Nanobody design against the FKBP-type domain of trigger factor

The target is the FKBP-type PPIase domain of trigger factor from Methylobacillus flagellatus.

Target sequence: GDKINISLIAYIDDQEVERTDENGLDLIIGEGGRFPAFESELSGNKAGSNKVFEIAYPEDHKPEQLAGKTVRYDVTFNTVEQAKLP

Starting nanobody, numbered sequentially along the chain: QVQLQESGGGLVQPGGSLRLSCSASGSIRRFSVMGWYRQALGKQRELVANIWSGGLTDYIDSVKGRFTISRDNAKNMVYLQMNSLKPEDTAVYFCNAYLLINPEPGDEYDYWGQGTQVTVSS

Predicted structure:
């Protein structure tokens, strides 16, 4: 899919647990094996937009670090390059 | 390639202390979560402690108050200070590092060290 650059802050119990640096993070939608609900939230967003969402990871989630956690993500979509298909 | 290297394990008497260290090298600049897991003979590997890059910590109940996890984000280091050690803490301790979001498609998000033995003799 689409190639995006995002800025992301993640919270657990309202405490910041992750933040991208000033360069953000380059991702290709649909590649990389991310948790499906998280991947779904990254699709279909416009450059310049911001989105806040929560993912409640199941108790049996692998890898175990996220099992049973609810993570709130604050994501800014810095750039979006749509994939072109022949 | 990411490599995790543990150190600081050894033999100690009950009530003693050890400090485990783990360094992460390779292409990943900062991990979202670093932590320690342990595996005693004949048992499944279990979480001991995690620390998120923002400082949030998780401990299993059996080590709470005795073990302290810390990290140095600039050096990609994680540490486990183990005080008041008991025979039931005897295990191989594994360093673990995890990326919440991995930019590399198809790569593992979960990295493990080789393990360091901790033995608490009665």
């Amino acid at each position: 899919g689409d190639k995006i650059n995002i800025s992301l802050i993640a919270y657990i119990d309202d405490q910041e647990v992750e933040r991208t640096d000033e360069n953000g993070l380059d991702l290709i939608i649909g590649e990389g094996g991310r948790f499906p609900a998280f991947e779904s939230e990254l699709s279909g967003n416009k450059a310049g937009s911001n989105k806040v969402f929560e993912i409640a990871y199941p108790e049996d989630h692998k890898p175990e670090q996220l099992a049973g956690k609810t993570v709130r993500y604050d994501v800014t979509f810095n750039t979006v390059e749509q994939a072109k298909l022949p | 390639q990411v490599q995790l290297q543990e150190s600081g394990g050894g033999l100690v008497q009950p009530g003693g202390s050890l400090r485990l260290s783990c360094s992460a090298s390779g292409s990943i600049r900062r991990f979202s979560v670093m932590g320690w897991y342990r595996q005693a003979l004949g048992k499944q590997r279990e979480l001991v402690a995690n620390i998120w890059s923002g400082g949030l910590t998780d401990y299993i109940d059996s080590v709470k108050g005795r073990f302290t996890i810390s990290r140095d984000n600039a050096k990609n280091m994680v540490y486990l200070q183990m005080n008041s050690l008991k025979p039931e803490d005897t295990a191989v301790y594994f360093c673990n590092a995890y990326l919440l979001i991995n930019p590399e498609p198809g790569d593992e998000y979960d990295y493990w060290g080789q393990g360091t033995q901790v033995t608490v003799s009665s």

All structures here are computed, and every binding outcome comes from scoring their interfaces rather than from measurement.

Variant 1. The mutation V33Q changes a CDR1 valine that only grazes target Q65. It is predicted to be neutral, and the starting design remains the running best. The glutamine lies against target Q65 and hydrogen bonds to it, but binder D110 loses its own bond to that residue. One polar partner seems to replace another without net gain.

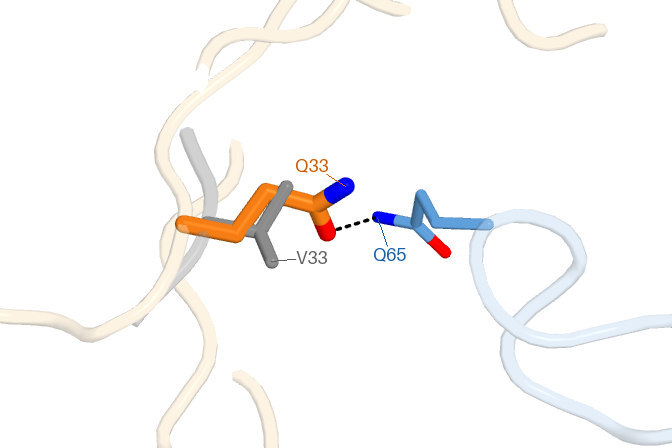
V33Q beside target Q65, with the old side chain in gray, the new one in orange and the target in blue. Here and below, any dashes link polar atoms that lie close in one sampled model; the text goes by what most predictions agree on, which may be fewer bonds.

Variant 2. L56F, Y98W and Y109R come together. In CDR2, L56 rests on target I12 and V17. In CDR3, Y98 covers target P63, Q65 and L66, while Y109 lies against target R34 and hydrogen bonds to the backbone of target G32. The score is about level, and none is kept. F56 and W98 retain the old contacts, with F56 adding target Q15. R109 makes only glancing contact, and binder D110 loses its bond to target Q65. Larger rings appear to fit, although gains and losses may cancel.

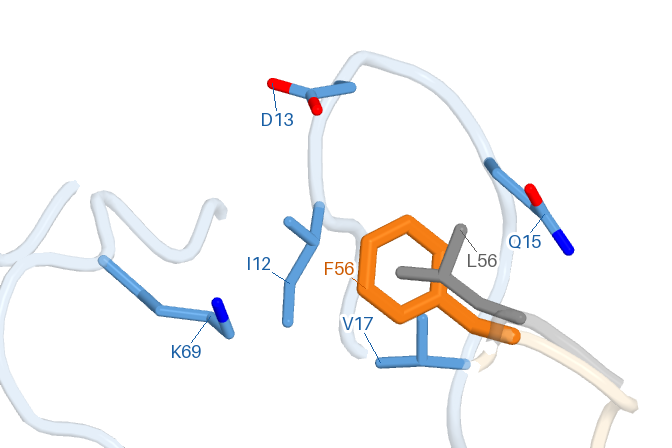
L56F with target I12, D13, Q15, V17 and K69.

Variant 3. The mutations are I28S, Y98F and N102L. Binder I28 has no lasting contact with the target, Y98 covers target P63, Q65 and L66, and N102 brushes target L27 and R34. This variant is predicted to bind better and becomes the running best. S28 stays out of the interface, F98 adds target F35, and L102 meets target G33 while its backbone hydrogen bonds to target R34. Binder R29 and Y109 gain packing, though Y109 and D110 lose hydrogen bonds. Closer nonpolar packing around CDR3 may explain the gain, but no single mutation can be credited.

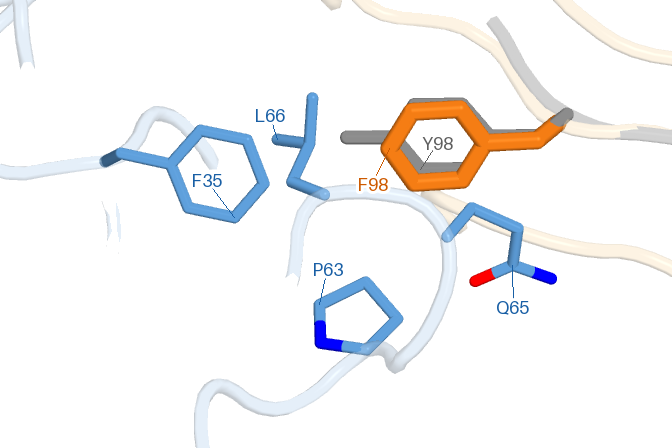
Y98F with target F35, P63, Q65 and L66.

Variant 4. L56T alters the leucine lying on target I12 and V17. The mutation is predicted to destabilize the complex and is dropped. Threonine only skims target Q15, E16 and V17, and binder Y109 loses contact with target F35. This short, partly polar side chain probably cannot cover the hydrophobic pair as leucine does.

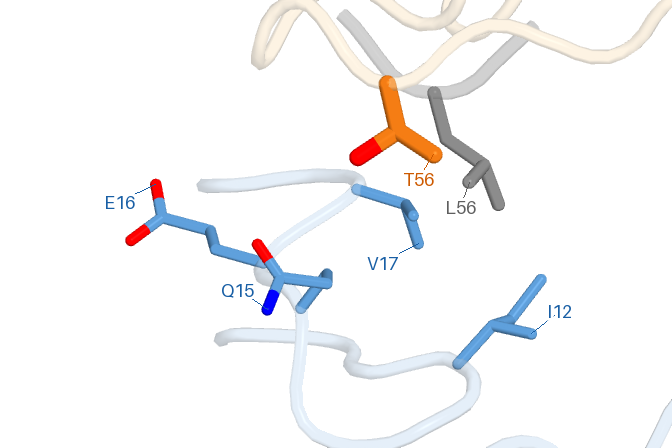
L56T with target I12, Q15, E16 and V17.

Variant 5. W52Y, F98E and P105G are combined. Binder W52 sits against target I12, V17 and L66; F98 contacts target F35, P63, Q65 and L66; and P105 touches target E31. The variant is predicted to bind far worse and is discarded. No reliable arrangement of the complex emerges, so new contacts cannot be read. A charge in a largely nonpolar site, an altered ring and a looser loop could each contribute.

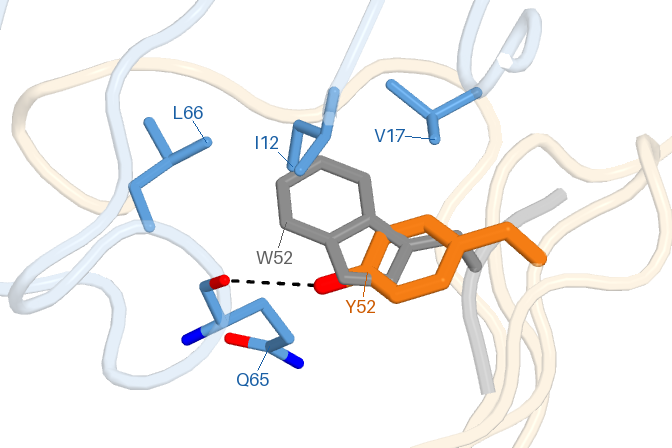
W52Y with target I12, V17, Q65 and L66.

Variant 6. D110E lengthens a CDR3 side chain that now makes only faint contact with target P63 and Q65. The predicted effect is neutral, so the running best stands. E110 hydrogen bonds to target Q65, as does binder Y37, and the backbone of binder P103 bonds to that of target I28. These additions bring no evident benefit, perhaps because surface polar groups give up bonds to water in forming them.

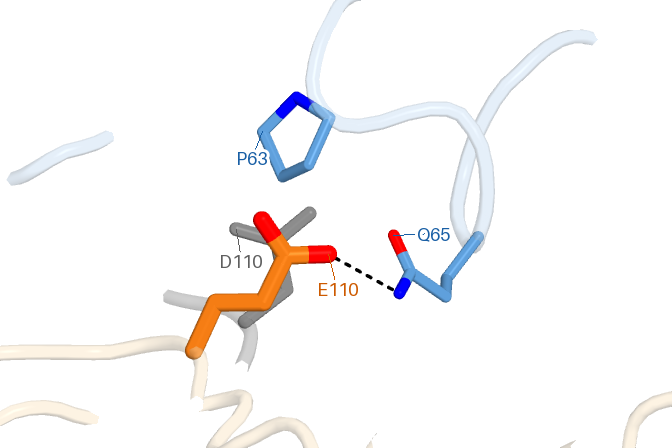
D110E with target P63 and Q65.

Variant 7. L56F is now tested alone, replacing the leucine on target I12 and V17. It is neither superior nor inferior by the score and is not retained. The ring contacts target Q15 and V17 but leaves I12. Extra bulk seems to shift the covered surface without improving it.

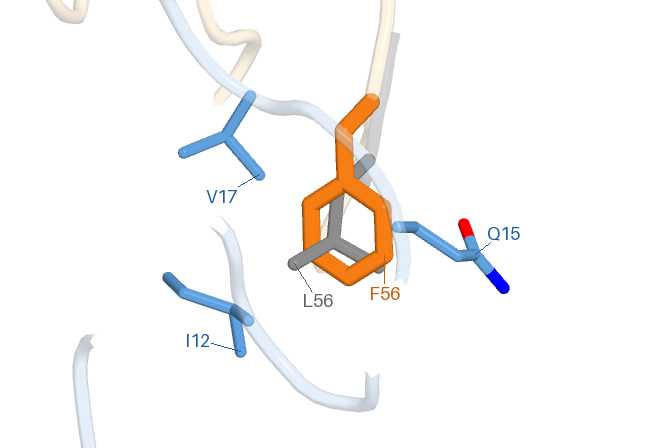
L56F with target I12, Q15 and V17.

Variant 8. This variant carries G54D, F98Y and L100F. Binder G54 lies just within reach of target E16 and V17, F98 covers target F35, P63, Q65 and L66, and L100 fits against target E18, L66 and Y73. The combination is predicted to be strongly deleterious and is set aside. The model cannot place the nanobody with confidence. Tyrosine at 98 was tolerated in the starting design, so suspicion falls on the other mutations: D54 could repel target E16, and F100 could crowd its site.

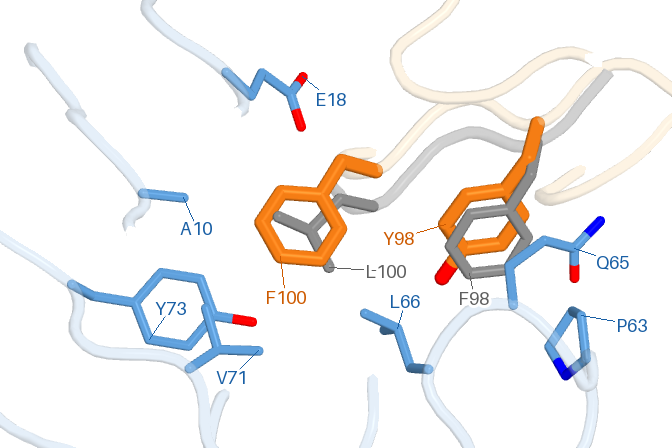
L100F and F98Y with target E18, P63, Q65, L66 and Y73.

Variant 9. F98E alone changes the ring that lies on target F35, P63, Q65 and L66. The result is inferior by the score, and F98 stays. Glutamate still reaches target P63 and Q65 but loses the hydrophobic F35 and L66. Binder L102 also shifts, losing its backbone bond to target R34. The site probably favors a broad aromatic face over a carboxylate. This loss is milder than in variant 5, suggesting that the other mutations there also mattered.

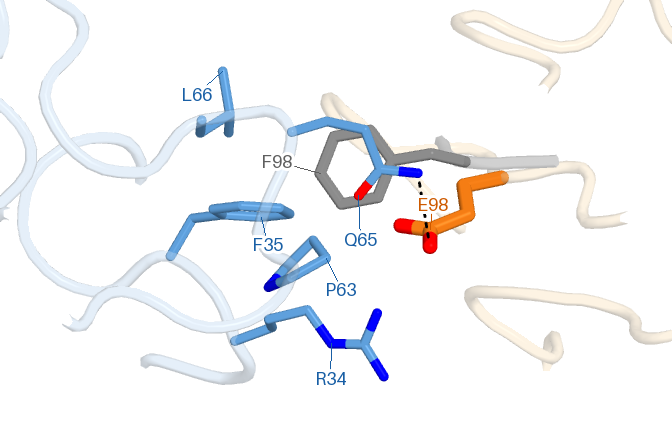
F98E with target R34, F35, P63, Q65 and L66.

Variant 10. D58E, L100Y and I101N are introduced together. Binder D58 forms a salt bridge with target K69, L100 contacts target E18, L66 and Y73, and I101 nestles among target L8, L25, L27 and F38. The variant is predicted to bind worse and is not carried forward. E58 preserves the salt bridge and Y100 still meets target L66 and Y73, but N101 largely withdraws from the hydrophobic cluster. Binder L102 loses its bond to target R34. A polar amide facing that cluster is the likeliest cost, though it is not tested separately.

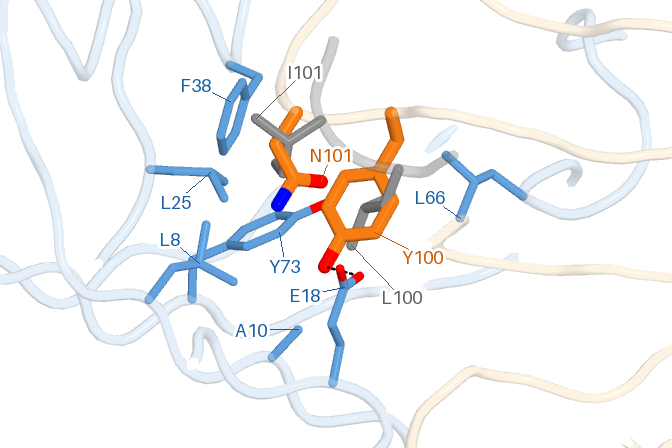
L100Y and I101N with target L8, E18, L25, F38, L66 and Y73.

Variant 11. The mutations are W52A, G54D and L102Y. Binder W52 covers target I12, V17 and L66, G54 is at the edge of target E16 and V17, and L102 touches target G33 and bonds through its backbone to target R34. They are predicted to destabilize the complex severely, and none is kept. The modelled binding mode is too uncertain to interpret. Alanine removes a large nonpolar surface, a plausible cause, but G54D, shared with variant 8, is also suspect.

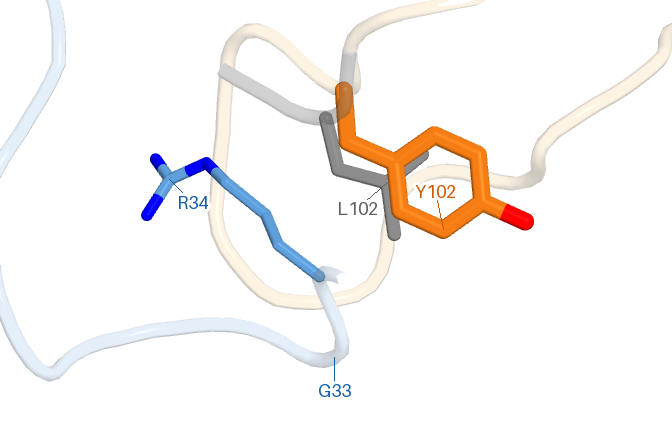
L102Y with target G33 and R34.

Variant 12. W52R alone replaces the tryptophan on target I12, V17 and L66. It is far inferior by the score and is discarded. No dependable complex is predicted. Since nothing else changes, position 52 is clearly sensitive, and a flexible, charged side chain is probably a poor substitute for a ring against these aliphatic residues.

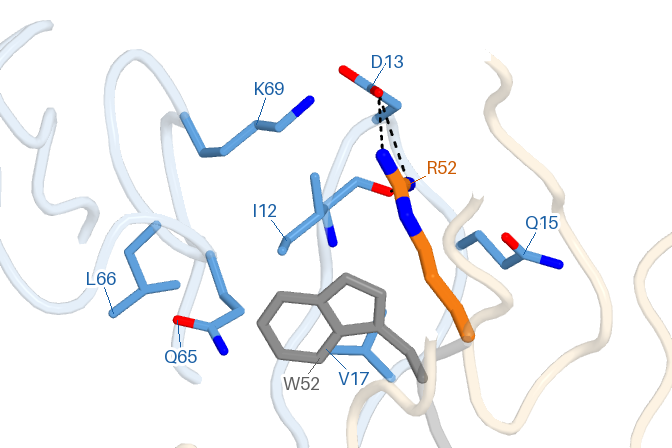
W52R with target I12, V17, L66 and their neighbors.

Variant 13. L100V shortens the side chain contacting target E18, L66 and Y73. The mutation is predicted to be deleterious, and leucine stays. Of those partners, valine keeps only L66. Nearby, binder L102 loses its hold on target G33 and R34, and binder P103 leaves target L25. Leucine's reach toward target Y73 may help seat this whole stretch of CDR3.

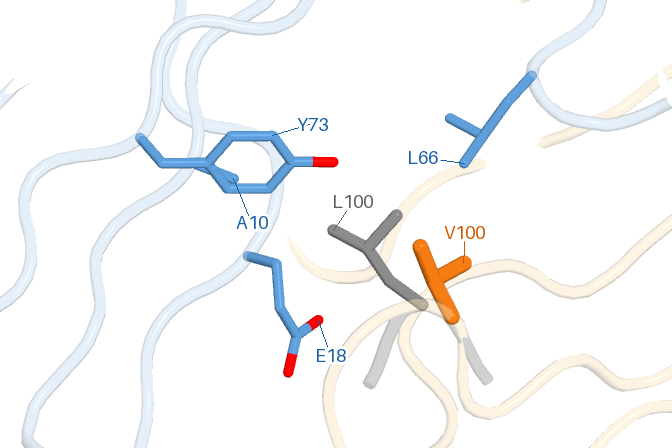
L100V with target A10, E18, L66 and Y73.

Variant 14. S53I, D58R and F98G are combined. Binder S53 hydrogen bonds to the backbone of target V17, D58 pairs with target K69, and F98 lies over target F35, P63, Q65 and L66. The variant is predicted to bind worse, leaving the running best unchanged. I53 touches target V17 and E18 but has no hydroxyl to make the old bond, and neither R58 nor G98 holds any persistent contact. Each mutation removes an interaction, so the blame cannot be apportioned.

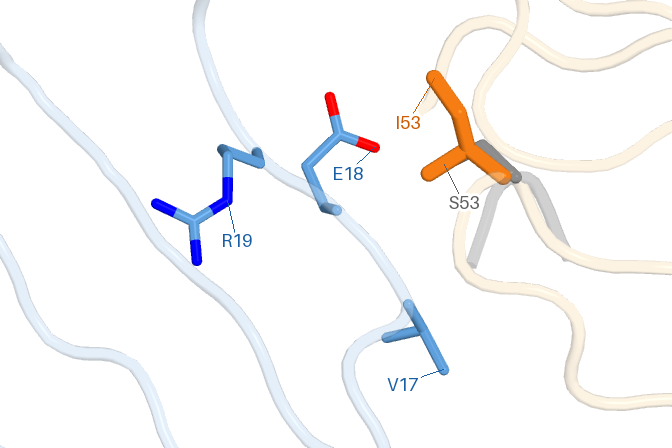
S53I with target V17, E18 and R19.

Variant 15. L56R replaces the leucine resting on target I12 and V17. It is predicted to stabilize the complex, and this variant becomes the running best. Arginine keeps both contacts, adds target Q15 and forms a salt bridge with target D13. Its long stem apparently supplies the packing that threonine lacks, while its tip makes a charge pair that phenylalanine cannot. This seems to outweigh the nearby positive charge of target K69 and the loss of some CDR3 contacts.

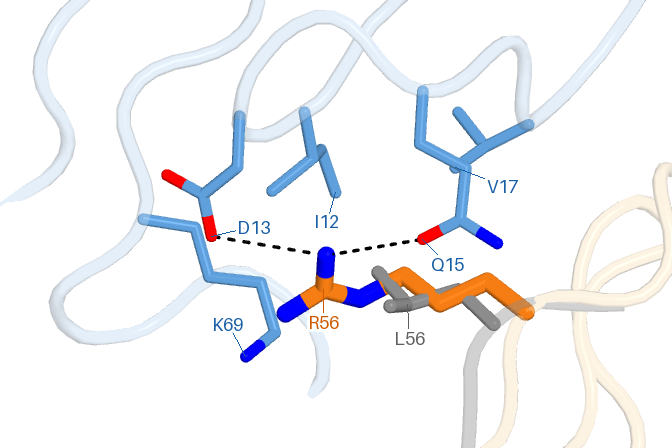
L56R with target I12, D13, Q15, V17 and K69.

Variant 16. The mutations are W52F, I101P and L102N. Binder W52 contacts target I12, V17 and L66; I101 contacts target L8, L25, L27 and F38; and L102 now touches target G32 while its backbone bonds to target R34. The variant is superior by the score, and all three mutations enter the running best. F52 keeps the tryptophan's partners, and P101 stays in the hydrophobic cluster, exchanging target L27 for R34. N102, the original residue, retains the backbone bond. Binder R30 gains a salt bridge with target E18, while binder R45 loses one with target E64. Proline may stiffen CDR3 while remaining nonpolar, but the individual contributions are unresolved.

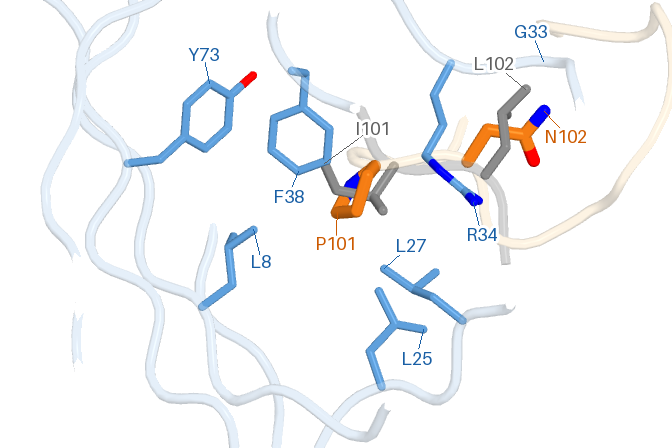
I101P and L102N with target L8, L25, L27, G33, R34 and F38.

Variant 17. N50S shrinks a CDR2 residue that lies against target Q65. The mutation is predicted to be beneficial and joins the running best. Serine touches the same target residue, so the contacts do not explain the gain.

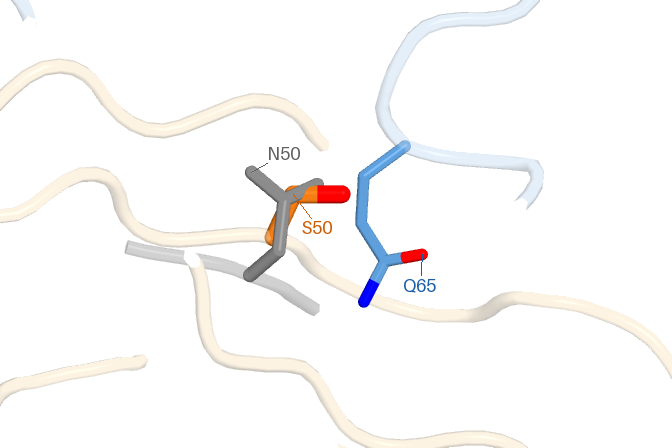
N50S beside target Q65.

The overall best design is variant 17, which is predicted to bind far better than the start. It carries I28S, N50S, W52F, L56R, Y98F and I101P, and its interface is modelled with confidence.

Final sequence: QVQLQESGGGLVQPGGSLRLSCSASGSSRRFSVMGWYRQALGKQRELVASIFSGGRTDYIDSVKGRFTISRDNAKNMVYLQMNSLKPEDTAVYFCNAFLLPNPEPGDEYDYWGQGTQVTVSS

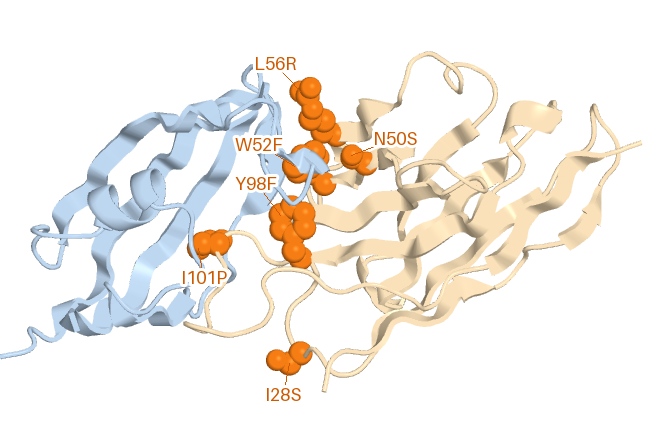
The final complex, with the target in pale blue, the binder in pale orange and side chains that differ from the start as orange spheres.

For this target, the predictions favor nonpolar coverage at binder positions 52, 98, 100 and 101. Position 52 suits phenylalanine or tryptophan against target I12, V17 and L66, and position 98 suits an aromatic ring over target P63, Q65 and L66. Leucine at 100 reaches target L66 and Y73, while proline or isoleucine at 101 fits against target L8, L25 and F38.

Around this core, the predictions favor complementary charges and small polar residues. Arginine at 56 combines packing with a salt bridge to target D13, and serine is preferred to asparagine at 50. The final model also pairs binder D58 with target K69 and binder R29 and R30 with target E18, and hydrogen bonds binder S53 to the backbone of target V17.

The predictions disfavor arginine at 52, glutamate at 98, and shortening to threonine at 56 or valine at 100. Aspartate at 54, asparagine at 101 and charge reversal at 58 warrant caution, though they appear only in combinations. Further hydrogen bonds to target Q65 from positions 33 or 110 bring no predicted advantage.